The target is D-aminoacyl-tRNA deacylase: MRAVIQRVSSASVAVDGQITGAIARGLLVLLGVAHDDTPADVEWLAGKICALRIFEDDEGRMNRSVVETAGGVLVVSQFTLLASTRKGTRPSFNDAARPELAEPLYAAFLQQVSGRLGRPAASGVFGAMMTVSLVNDGPVTLVIDSHARE

The starting minibinder is: GDSSEEWDKILELVIDDDDEVKLEVSVSPDGKVKITLTGNGDNPKAALILLLAFAIAADIAAERRRR

Computed backbone of the complex, before any changes:
Amino acid sequence: MRAVIQRVSSASVAVDGQITGAIARGLLVLLGVAHDDTPADVEWLAGKICALRIFEDDEGRMNRSVVETAGGVLVVSQFTLLASTRKGTRPSFNDAARPELAEPLYAAFLQQVSGRLGRPAASGVFGAMMTVSLVNDGPVTLVIDSHARE
Amino acid sequence: GDSSEEWDKILELVIDDDDEVKLEVSVSPDGKVKITLTGNGDNPKAALILLLAFAIAADIAAERRRR
């Protein structure tokens, strides 16, 4: 399971002109579900993201997690994060889970993040045409993959 | 951002009208970067374009640190 994490001062998702999820300061998480992902990948990745010390303390050092800053998490499903060029110069998405496999794991990821935050994670609508808006904070961008747990 | 912030649009892309991938990137006078992406989550171009927008934001931040 792969995530692209962007630190934001605000983010929102709109579907058909209606906001379905919004946060102020926090993390925008683009989530890609692999075909061989399990609930263990969900738990590990949600825990890792919520524990990242990428928010500044009072001295300007990155010592706080999103939980410690009372920040929000907005999760958007992006199965295309699993693009591969190993077999050529054309991107391949064969590692991505099919929607019927991905959607339950996406929902489980939201539940895991919500439990760690102590409040609901914000989200888009799985498989919908979405307008994602954000204001960068930093920026700070991280890529984390549950299949590369170092 | 409140009513005192002005956003200067520096990039607008419309890619593959059938798949409706649209990107806007804007910069405030104080160097904040706003990104708006419209697309479907199953569109391979949407993720690549959003990652490109993140790289643009990092480059803008690096340029402002040199001033």
């Amino acid at each position: 399971m792969r995530a692209v994490i962007q630190r934001v001062s605000s983010a929102s998702v709109a579907v058909d002109g209606q906001i379905t999820g919004a946060i102020a300061r926090g993390l925008l998480v683009l989530l890609g579900v692999a075909h061989d992902d399990t609930p263990a990948d969900v738990e590990w990745l949600a825990g890792k993201i919520c524990a990242l010390r990428i928010f500044e303390d009072d001295e300007g050092r990155m010592n706080r997690s999103v939980v410690e800053t009372a920040g929000g998490v907005l999760v958007v499903s992006q199965f295309t994060l699993l693009a591969s060029t190993r077999k050529g110069t054309r991107p391949s998405f064969n590692d991505a889970a099919r929607p019927e496999l991905a959607e339950p794991l996406y929902a489980a990821f939201l539940q895991q993040v919500s439990g760690r935050l102590g409040r609901p994670a914000a989200s888009g609508v799985f498989g919908a045409m979405m307008t994602v808006s954000l204001v960068n904070d930093g920026p700070v961008t991280l890529v984390i993959d549950s299949h590369a747990r170092e | 951002g409140d009513s005192s912030e002005e956003w200067d649009k520096i990039l607008e892309l419309v890619i593959d009208d059938d798949d409706e991938v649209k990107l806007e990137v804007s910069v405030s006078p104080d160097g904040k970067v706003k990104i708006t992406l419209t697309g479907n989550g199953d569109n391979p171009k949407a993720a690549l374009i959003l990652l490109l927008a993140f790289a643009i934001a990092a480059d803008i931040a690096a340029e402002r640190r040199r001033r």

Every structure and outcome here is a computed prediction, and none comes from an assay.

Would I35L with A47L favor binding? The binder's strand residue Ile35 pairs backbones with and packs against the target's Leu134, while Ala47, in the binder's helix, grazes Gln78, Thr80 and Leu81. No, the pair is predicted to weaken binding, so the starting design remains the baseline. Leu35 keeps the old contacts and Leu47 presses against all three neighbors, but the binder's Leu51 loses the target's Val4. Extra bulk at 47 may nudge the helix away.

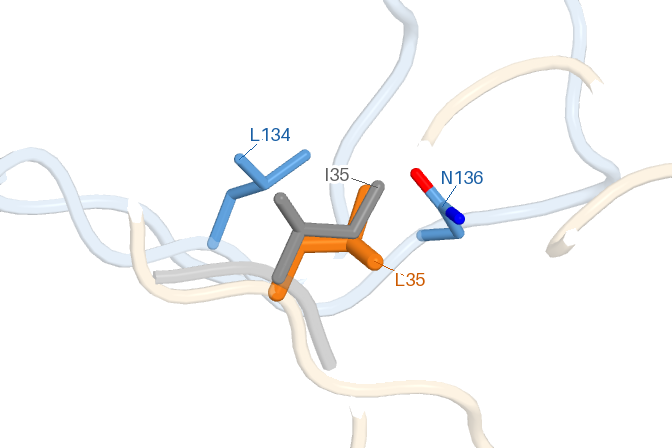
I35L near the target's Leu134 and Asn136, with the old side chain gray, the new one orange and target residues blue. Here and below, any dashes link polar atoms that lie close in one sampled model; the text goes by what most predictions agree on, which may be fewer bonds.

Which is predicted to bind more strongly, the baseline or a candidate with K34A and I35F? Lys34 rests on the target's Val135, and Ile35 on Leu134. The baseline is predicted to be stronger. Phe35 reaches the target's Asn136 as well, but Ala34 hardly touches Val135. Losing lysine's long hydrocarbon stem could outweigh what the ring adds.

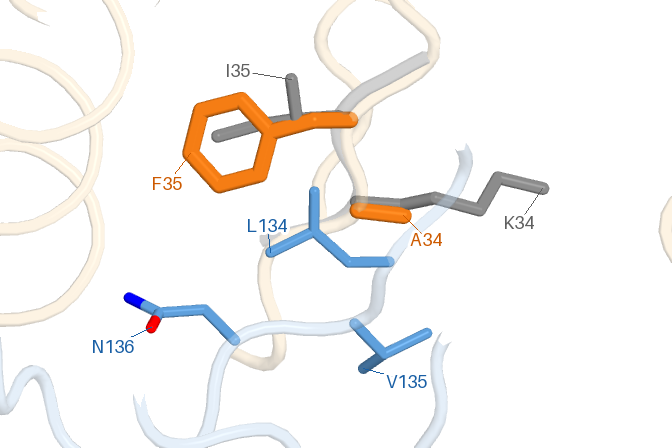
I35F and K34A with the target's Leu134, Val135 and Asn136.

Does binding rise after P44D, A47L and L51R? In the binder's helix, Pro44 lies against the target's Thr80 and Phe93, Ala47 brushes Gln78, Thr80 and Leu81, and Leu51 meets Val4. No, predicted binding falls sharply, and the model cannot place the binder reliably. Two charges now occupy spots that made largely nonpolar contacts, a plausible cost, though no single change can be blamed.

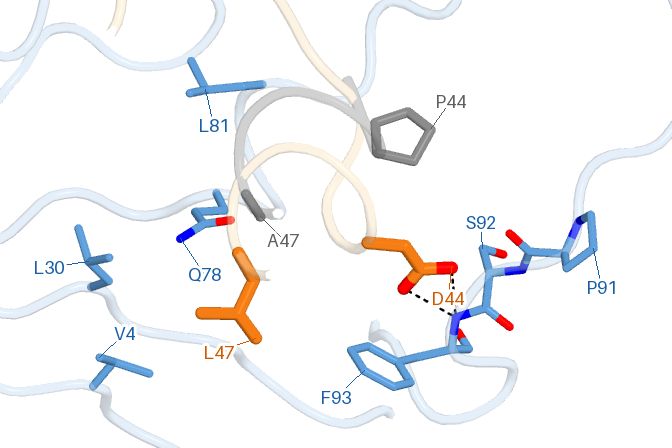
A47L and P44D with target residues including Gln78, Leu81 and Phe93.

Up, down or flat: where do A47H and L50W take binding? Ala47 only skims the target's Gln78, Thr80 and Leu81, and Leu50 touches Leu30. Down, in the prediction. His47 hydrogen-bonds to the backbone of the target's Thr80, and Trp50 spreads across Leu30, Gln78, Val132 and Leu134. Yet the binder's Leu51 again leaves Val4, suggesting that larger side chains here keep the helix from settling.

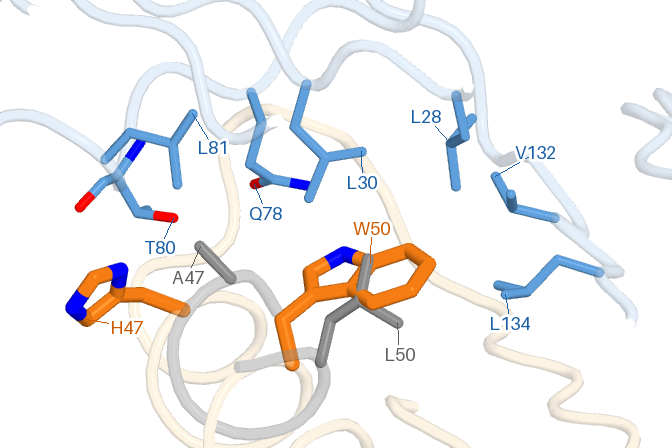
L50W and A47H with target residues including Leu30, Thr80, Leu81 and Val132.

Is it true that V33Y with A57L would favor binding? Val33 hydrogen-bonds through its backbone to the target's Asn136, and the helix residue Ala57 lightly touches Asn136 and Pro139. False; predicted binding is far weaker, with no dependable docking arrangement. Both side chains grow near the same target residue, so crowding is a reasonable guess.

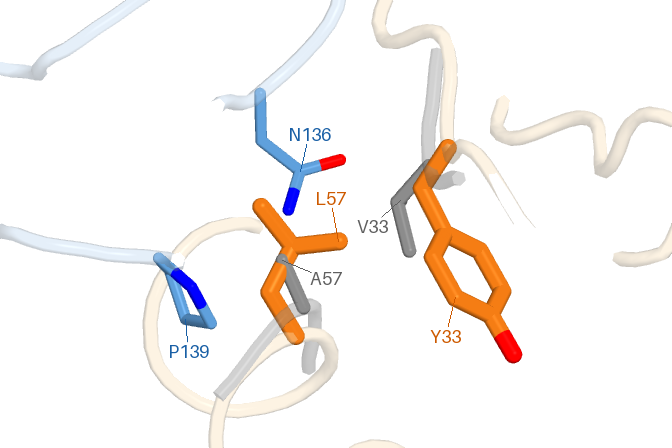
V33Y and A57L with the target's Asn136 and Pro139.

How does a candidate with G39I, D42M and F54Q rank against the baseline? Gly39 pairs backbones with the target's Met130, Asp42 leans on Phe79, and Phe54 covers Val4, Gln6, Leu30 and Leu134. The baseline is expected to bind more strongly. Ile39 adds packing on the target's Met130 and Val132, and Met42 stays on Phe79. Gln54 trades the ring's broad contact for hydrogen bonds to Gln6 and Asn136, probably poor compensation on a mostly oily patch.

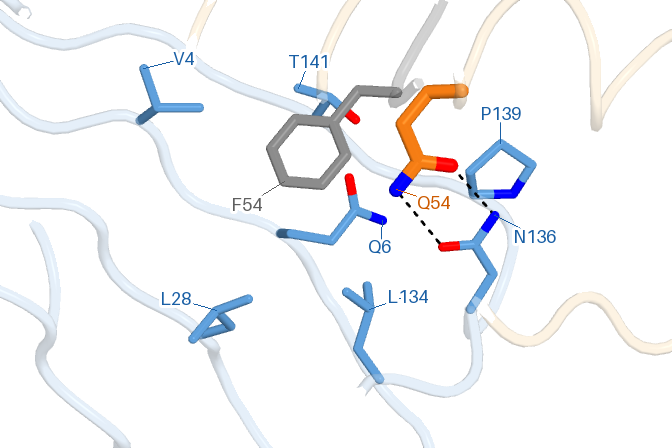
F54Q with target residues including Val4, Gln6, Leu134 and Asn136.

Does E20D raise binding? Glu20 sits in a binder loop, just within reach of the target's Met129. No, predicted binding stays about flat, and the baseline is kept. Asp20 has the same charge and an equally faint contact. The binder's Thr38 stops packing on the target's Thr131, apparently at little cost.

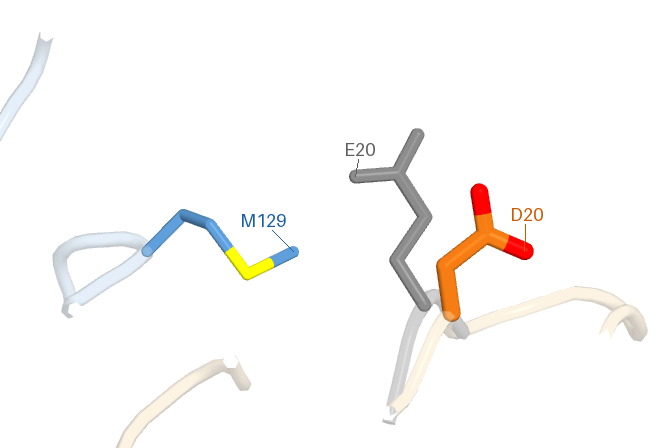
E20D beside the target's Met129.

Do V33M and L50Y send binding up, down or nowhere? Val33 makes backbone hydrogen bonds with the target's Asn136, and Leu50 rests on Leu30. Predicted binding goes down. Met33 adds packing on the target's Asn136, Tyr50 reaches Val132, and the binder's helix picks up the target's Thr141 and Pro139. These added contacts do not explain the decline.

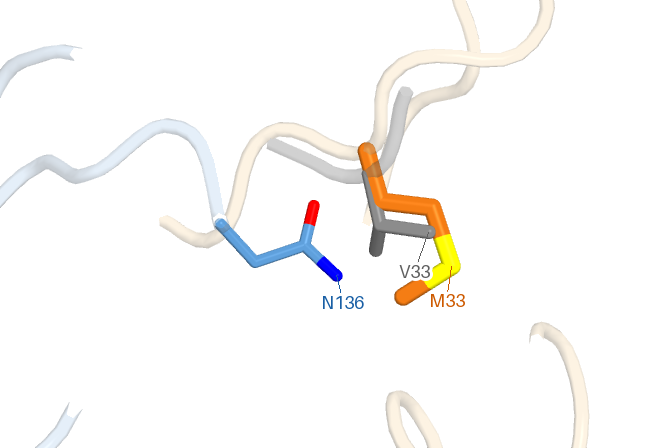
V33M beside the target's Asn136.

True or false: would K32L with I35F favor binding? Lys32 lies on the target's Val135, and Ile35 on Leu134. False; the model expects weaker binding. Leu32 holds on to the target's Val135, and Phe35 again extends to Asn136. Both candidates with Phe35 lose, hinting that the ring fits poorly, although each carries a second change.

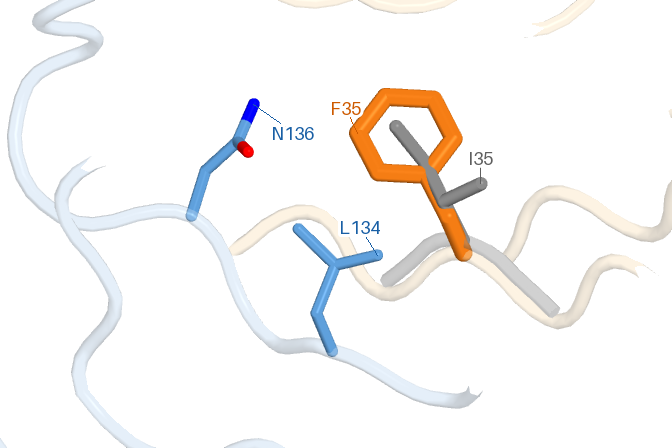
I35F with the target's Leu134 and Asn136.

Which is expected to bind more strongly, the baseline or G41P? Gly41, in the loop between the binder's pairing strand and its helix, makes only glancing contact with the target's Ser77 through Thr80 and Ala128. The candidate appears stronger in the prediction and becomes the baseline. Pro41 packs against the target's Gln78, Gly127, Ala128 and Met130. Its ring probably fills space that glycine left open, and it may also stiffen the turn.

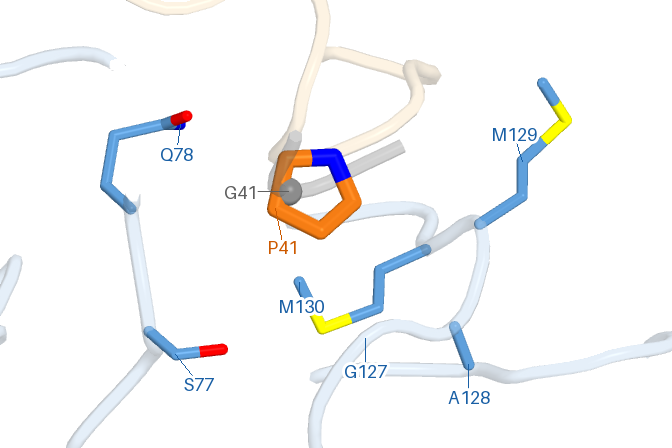
G41P with target residues including Gln78, Gly127, Ala128 and Met130.

Does binding rise with N40P, P44K and F54L? In this baseline, Asn40 skims the target's Gly127 and Met129, Pro44 grazes Thr80, and Phe54 sits on Val4, Gln6 and Leu134. No, computed binding drops steeply. Pro40 packs on the target's Met129, but neither Lys44 nor Leu54 keeps a stable contact. The helix seems to lose its grip at both ends, and leucine may be too small to replace the ring.

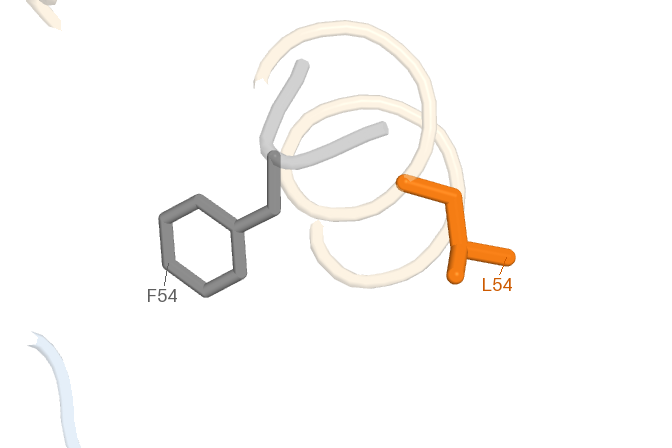
F54L, with the old binder laid onto the new pose and no target residue close enough to draw.

Up, down or flat for I35K, D42E and A58K? Ile35 pairs with and packs on the target's Leu134, Asp42 brushes Gln78 and Thr80, and Ala58 brushes Pro139. Far down, by the prediction, and no convincing complex emerges. A charge against the target's Leu134 is one suspect, since shielding a charge from water is costly, but the other changes may contribute.

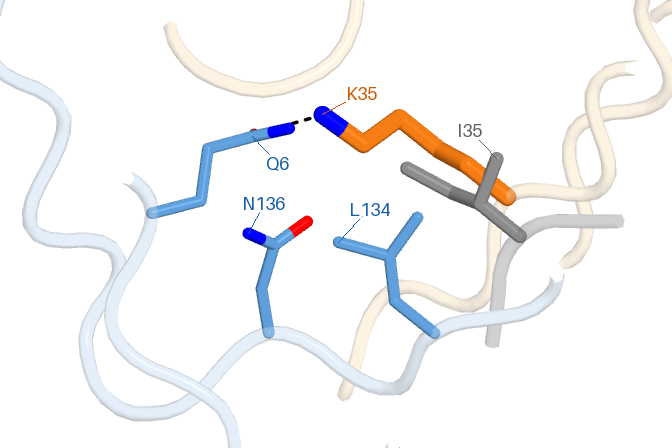
I35K with the target's Gln6, Leu134 and Asn136.

Would E20Y with A55E favor binding? Glu20 hardly reaches the target's Met129, and the helix residue Ala55 has no consistent target contact. Yes, binding is predicted to improve, and both changes join the baseline. Tyr20 still only grazes Met129, and Glu55 makes no lasting contact. However, the binder's Thr38 now packs on the target's Met129, and its Asn40 hydrogen-bonds to that residue's backbone. The benefit may be indirect, and it cannot be assigned to either change alone.

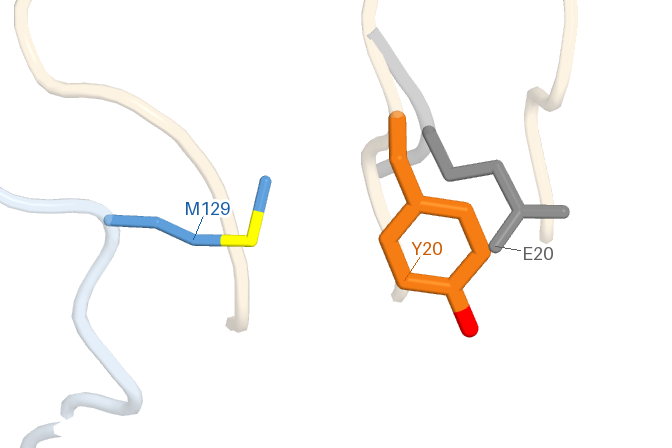
E20Y beside the target's Met129.

How does V33I with F54Y compare with the baseline? Val33 is backbone-bonded to the target's Asn136, and Phe54 nestles among Val4, Gln6, Leu30 and Leu134. The baseline is predicted to bind far more strongly, and the candidate finds no reliable position. The additions are just a methyl group and a hydroxyl, which suggests that at least one site has little tolerance for extra size or polarity.

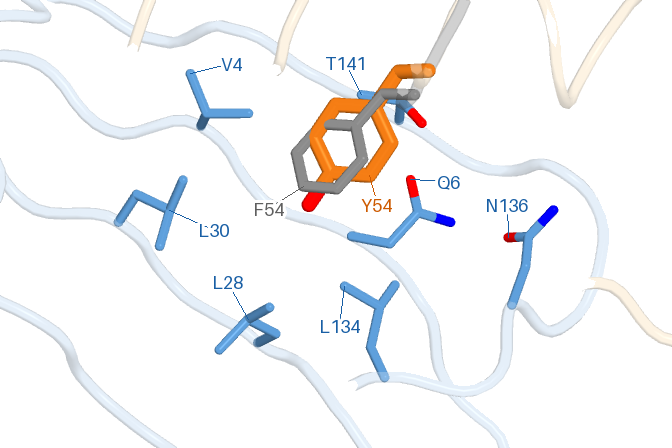
F54Y with target residues including Val4, Gln6, Leu30 and Leu134.

Does binding rise after I35E alone? Ile35 contributes backbone pairing and side-chain packing at the target's Leu134. No, it is predicted to fall. Glu35 retains both contacts and adds a hydrogen bond to the target's Asn136. That bond probably fails to repay the cost of placing a carboxylate against a nonpolar surface.

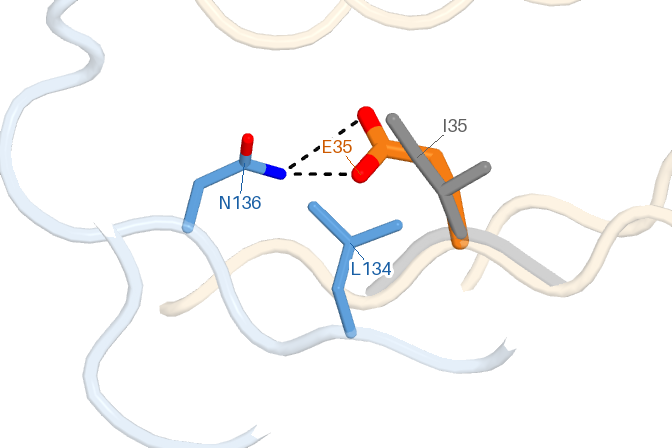
I35E with the target's Leu134 and Asn136.

Which way do I35T and P41K move binding, if at all? Ile35 lies against the target's Leu134, while Pro41 now packs on Gly127 and shares a backbone hydrogen bond with Phe79. Predicted binding goes sharply down. Thr35 keeps its contacts, but Lys41 gives up both of proline's and lies on the target's Phe126 and Met130. The binder's Thr36 and Asn40 also lose hydrogen bonds to the target's Ser133 and Met129, as might happen if the turn loosens.

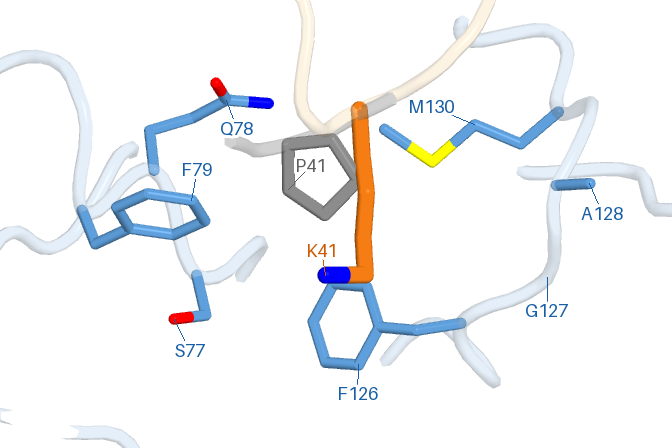
P41K with target residues including Phe79, Phe126, Gly127 and Met130.

True or false: would L48Y with A57L favor binding? In the binder's helix, Leu48 has no regular target contact, and Ala57 skims the target's Asn136 and Pro139. False; the computed loss is large. Neither new side chain engages the target consistently, and the binder's Thr38 and Asn40 lose interactions with the target's Met129. Both candidates with Leu57 fare very badly, so that position may need to stay small, though it never changes alone.

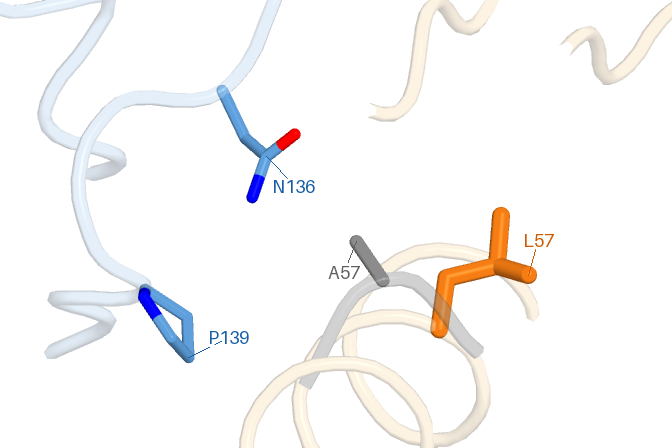
A57L with the target's Asn136 and Pro139.

Which is stronger in the prediction, the baseline or a candidate with V33T, L37W and N40K? Val33 and Leu37 pair backbones with the target's Asn136 and Val132, and Asn40 packs on and hydrogen-bonds to Met129. The candidate is predicted to bind better, and all three changes carry forward. Thr33 adds a side-chain hydrogen bond to the target's Asn136, Trp37 packs on Phe79 and Val132, and Lys40 keeps only the packing on Met129. The binder's loop also shifts its backbone bond from the target's Phe79 to Gln78. Tryptophan plausibly fills a hydrophobic gap, while threonine offers a hydroxyl at valine's size, but their contributions cannot be separated.

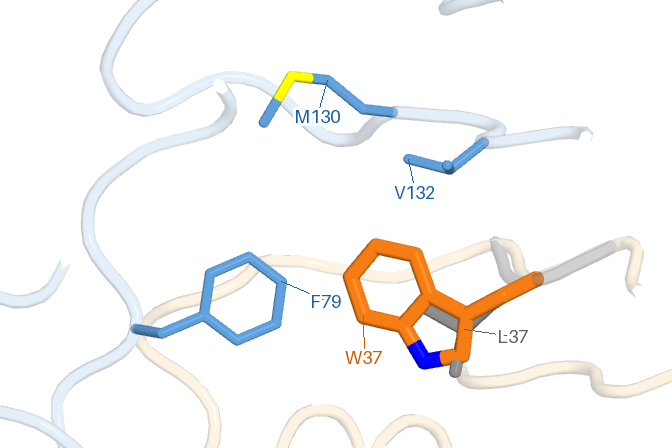
L37W with the target's Phe79, Met130 and Val132.

Does binding rise with T36I, N43E and L50I? Thr36 now only grazes the target's Thr131, Val132 and Ser133, Asn43 has no persistent contact, and Leu50 packs on Leu30 and Phe79. No, predicted binding falls. Ile36 gains packing on the target's Ser133 and Glu43 brushes Gln78 and Thr80, but Ile50 makes only faint contact with Leu30 and Gln78. The binder's Trp37 moves from the target's Phe79 toward Leu30 and Leu134, so the loss may reflect a disrupted cluster around Phe79.

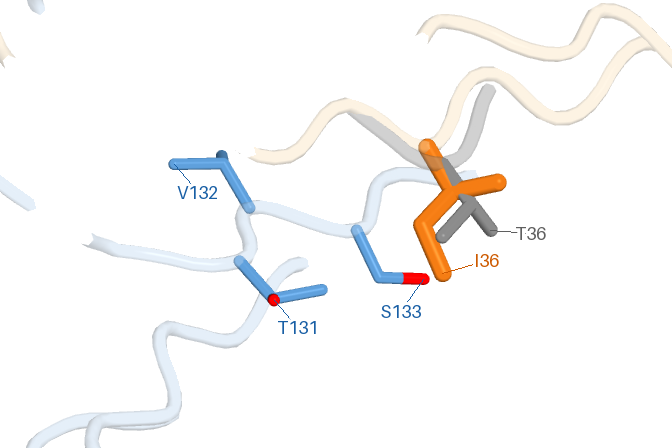
T36I with the target's Thr131, Val132 and Ser133.

The best design carries E20Y, V33T, L37W, N40K, G41P and A55E. It has a confidently modelled interface and is predicted to bind far better than the start: GDSSEEWDKILELVIDDDDYVKLEVSVSPDGKTKITWTGKPDNPKAALILLLAFEIAADIAAERRRR

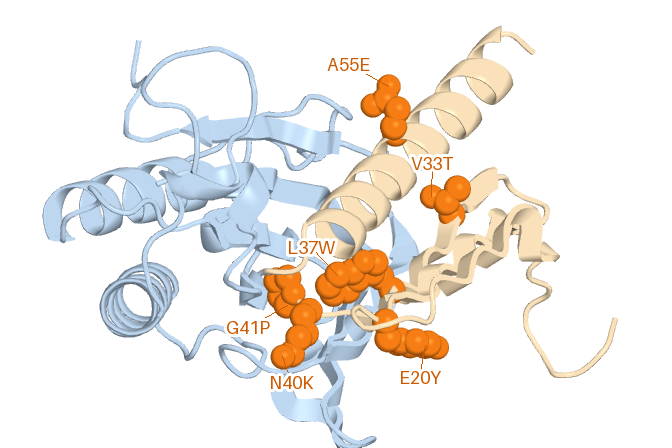
The final complex, with the target pale blue, the binder pale orange and side chains that differ from the start as orange spheres.

The predictions favor a binder strand whose positions 33, 35, 37 and 39 pair backbones with the target's Asn136, Leu134, Val132 and Met130. Along it, they favor a compact residue at 33, isoleucine at 35 and, as part of a combined change, tryptophan at 37 against the target's Phe79. The binder's Trp7 and Lys34 cover the target's Val135, while its Tyr20, Thr38 and Lys40 gather around Met129. Proline in the turn at 41 is the only predicted gain traced to a single change.

On the helix, the predictions favor Phe54 over the target's Val4, Gln6, Leu30 and Leu134, supported by the binder's Pro44, Leu50 and Leu51, with small alanines at 47 and 57. They disfavor charge at 35 and, on evidence from combined changes, charge at 44 or 51, extra bulk at 33, 47, 50 or 57, and the replacements tried for Phe54. Added contacts often accompany weaker predicted binding here, so the model seems to reward side chains that fit while leaving the strand and helix seated.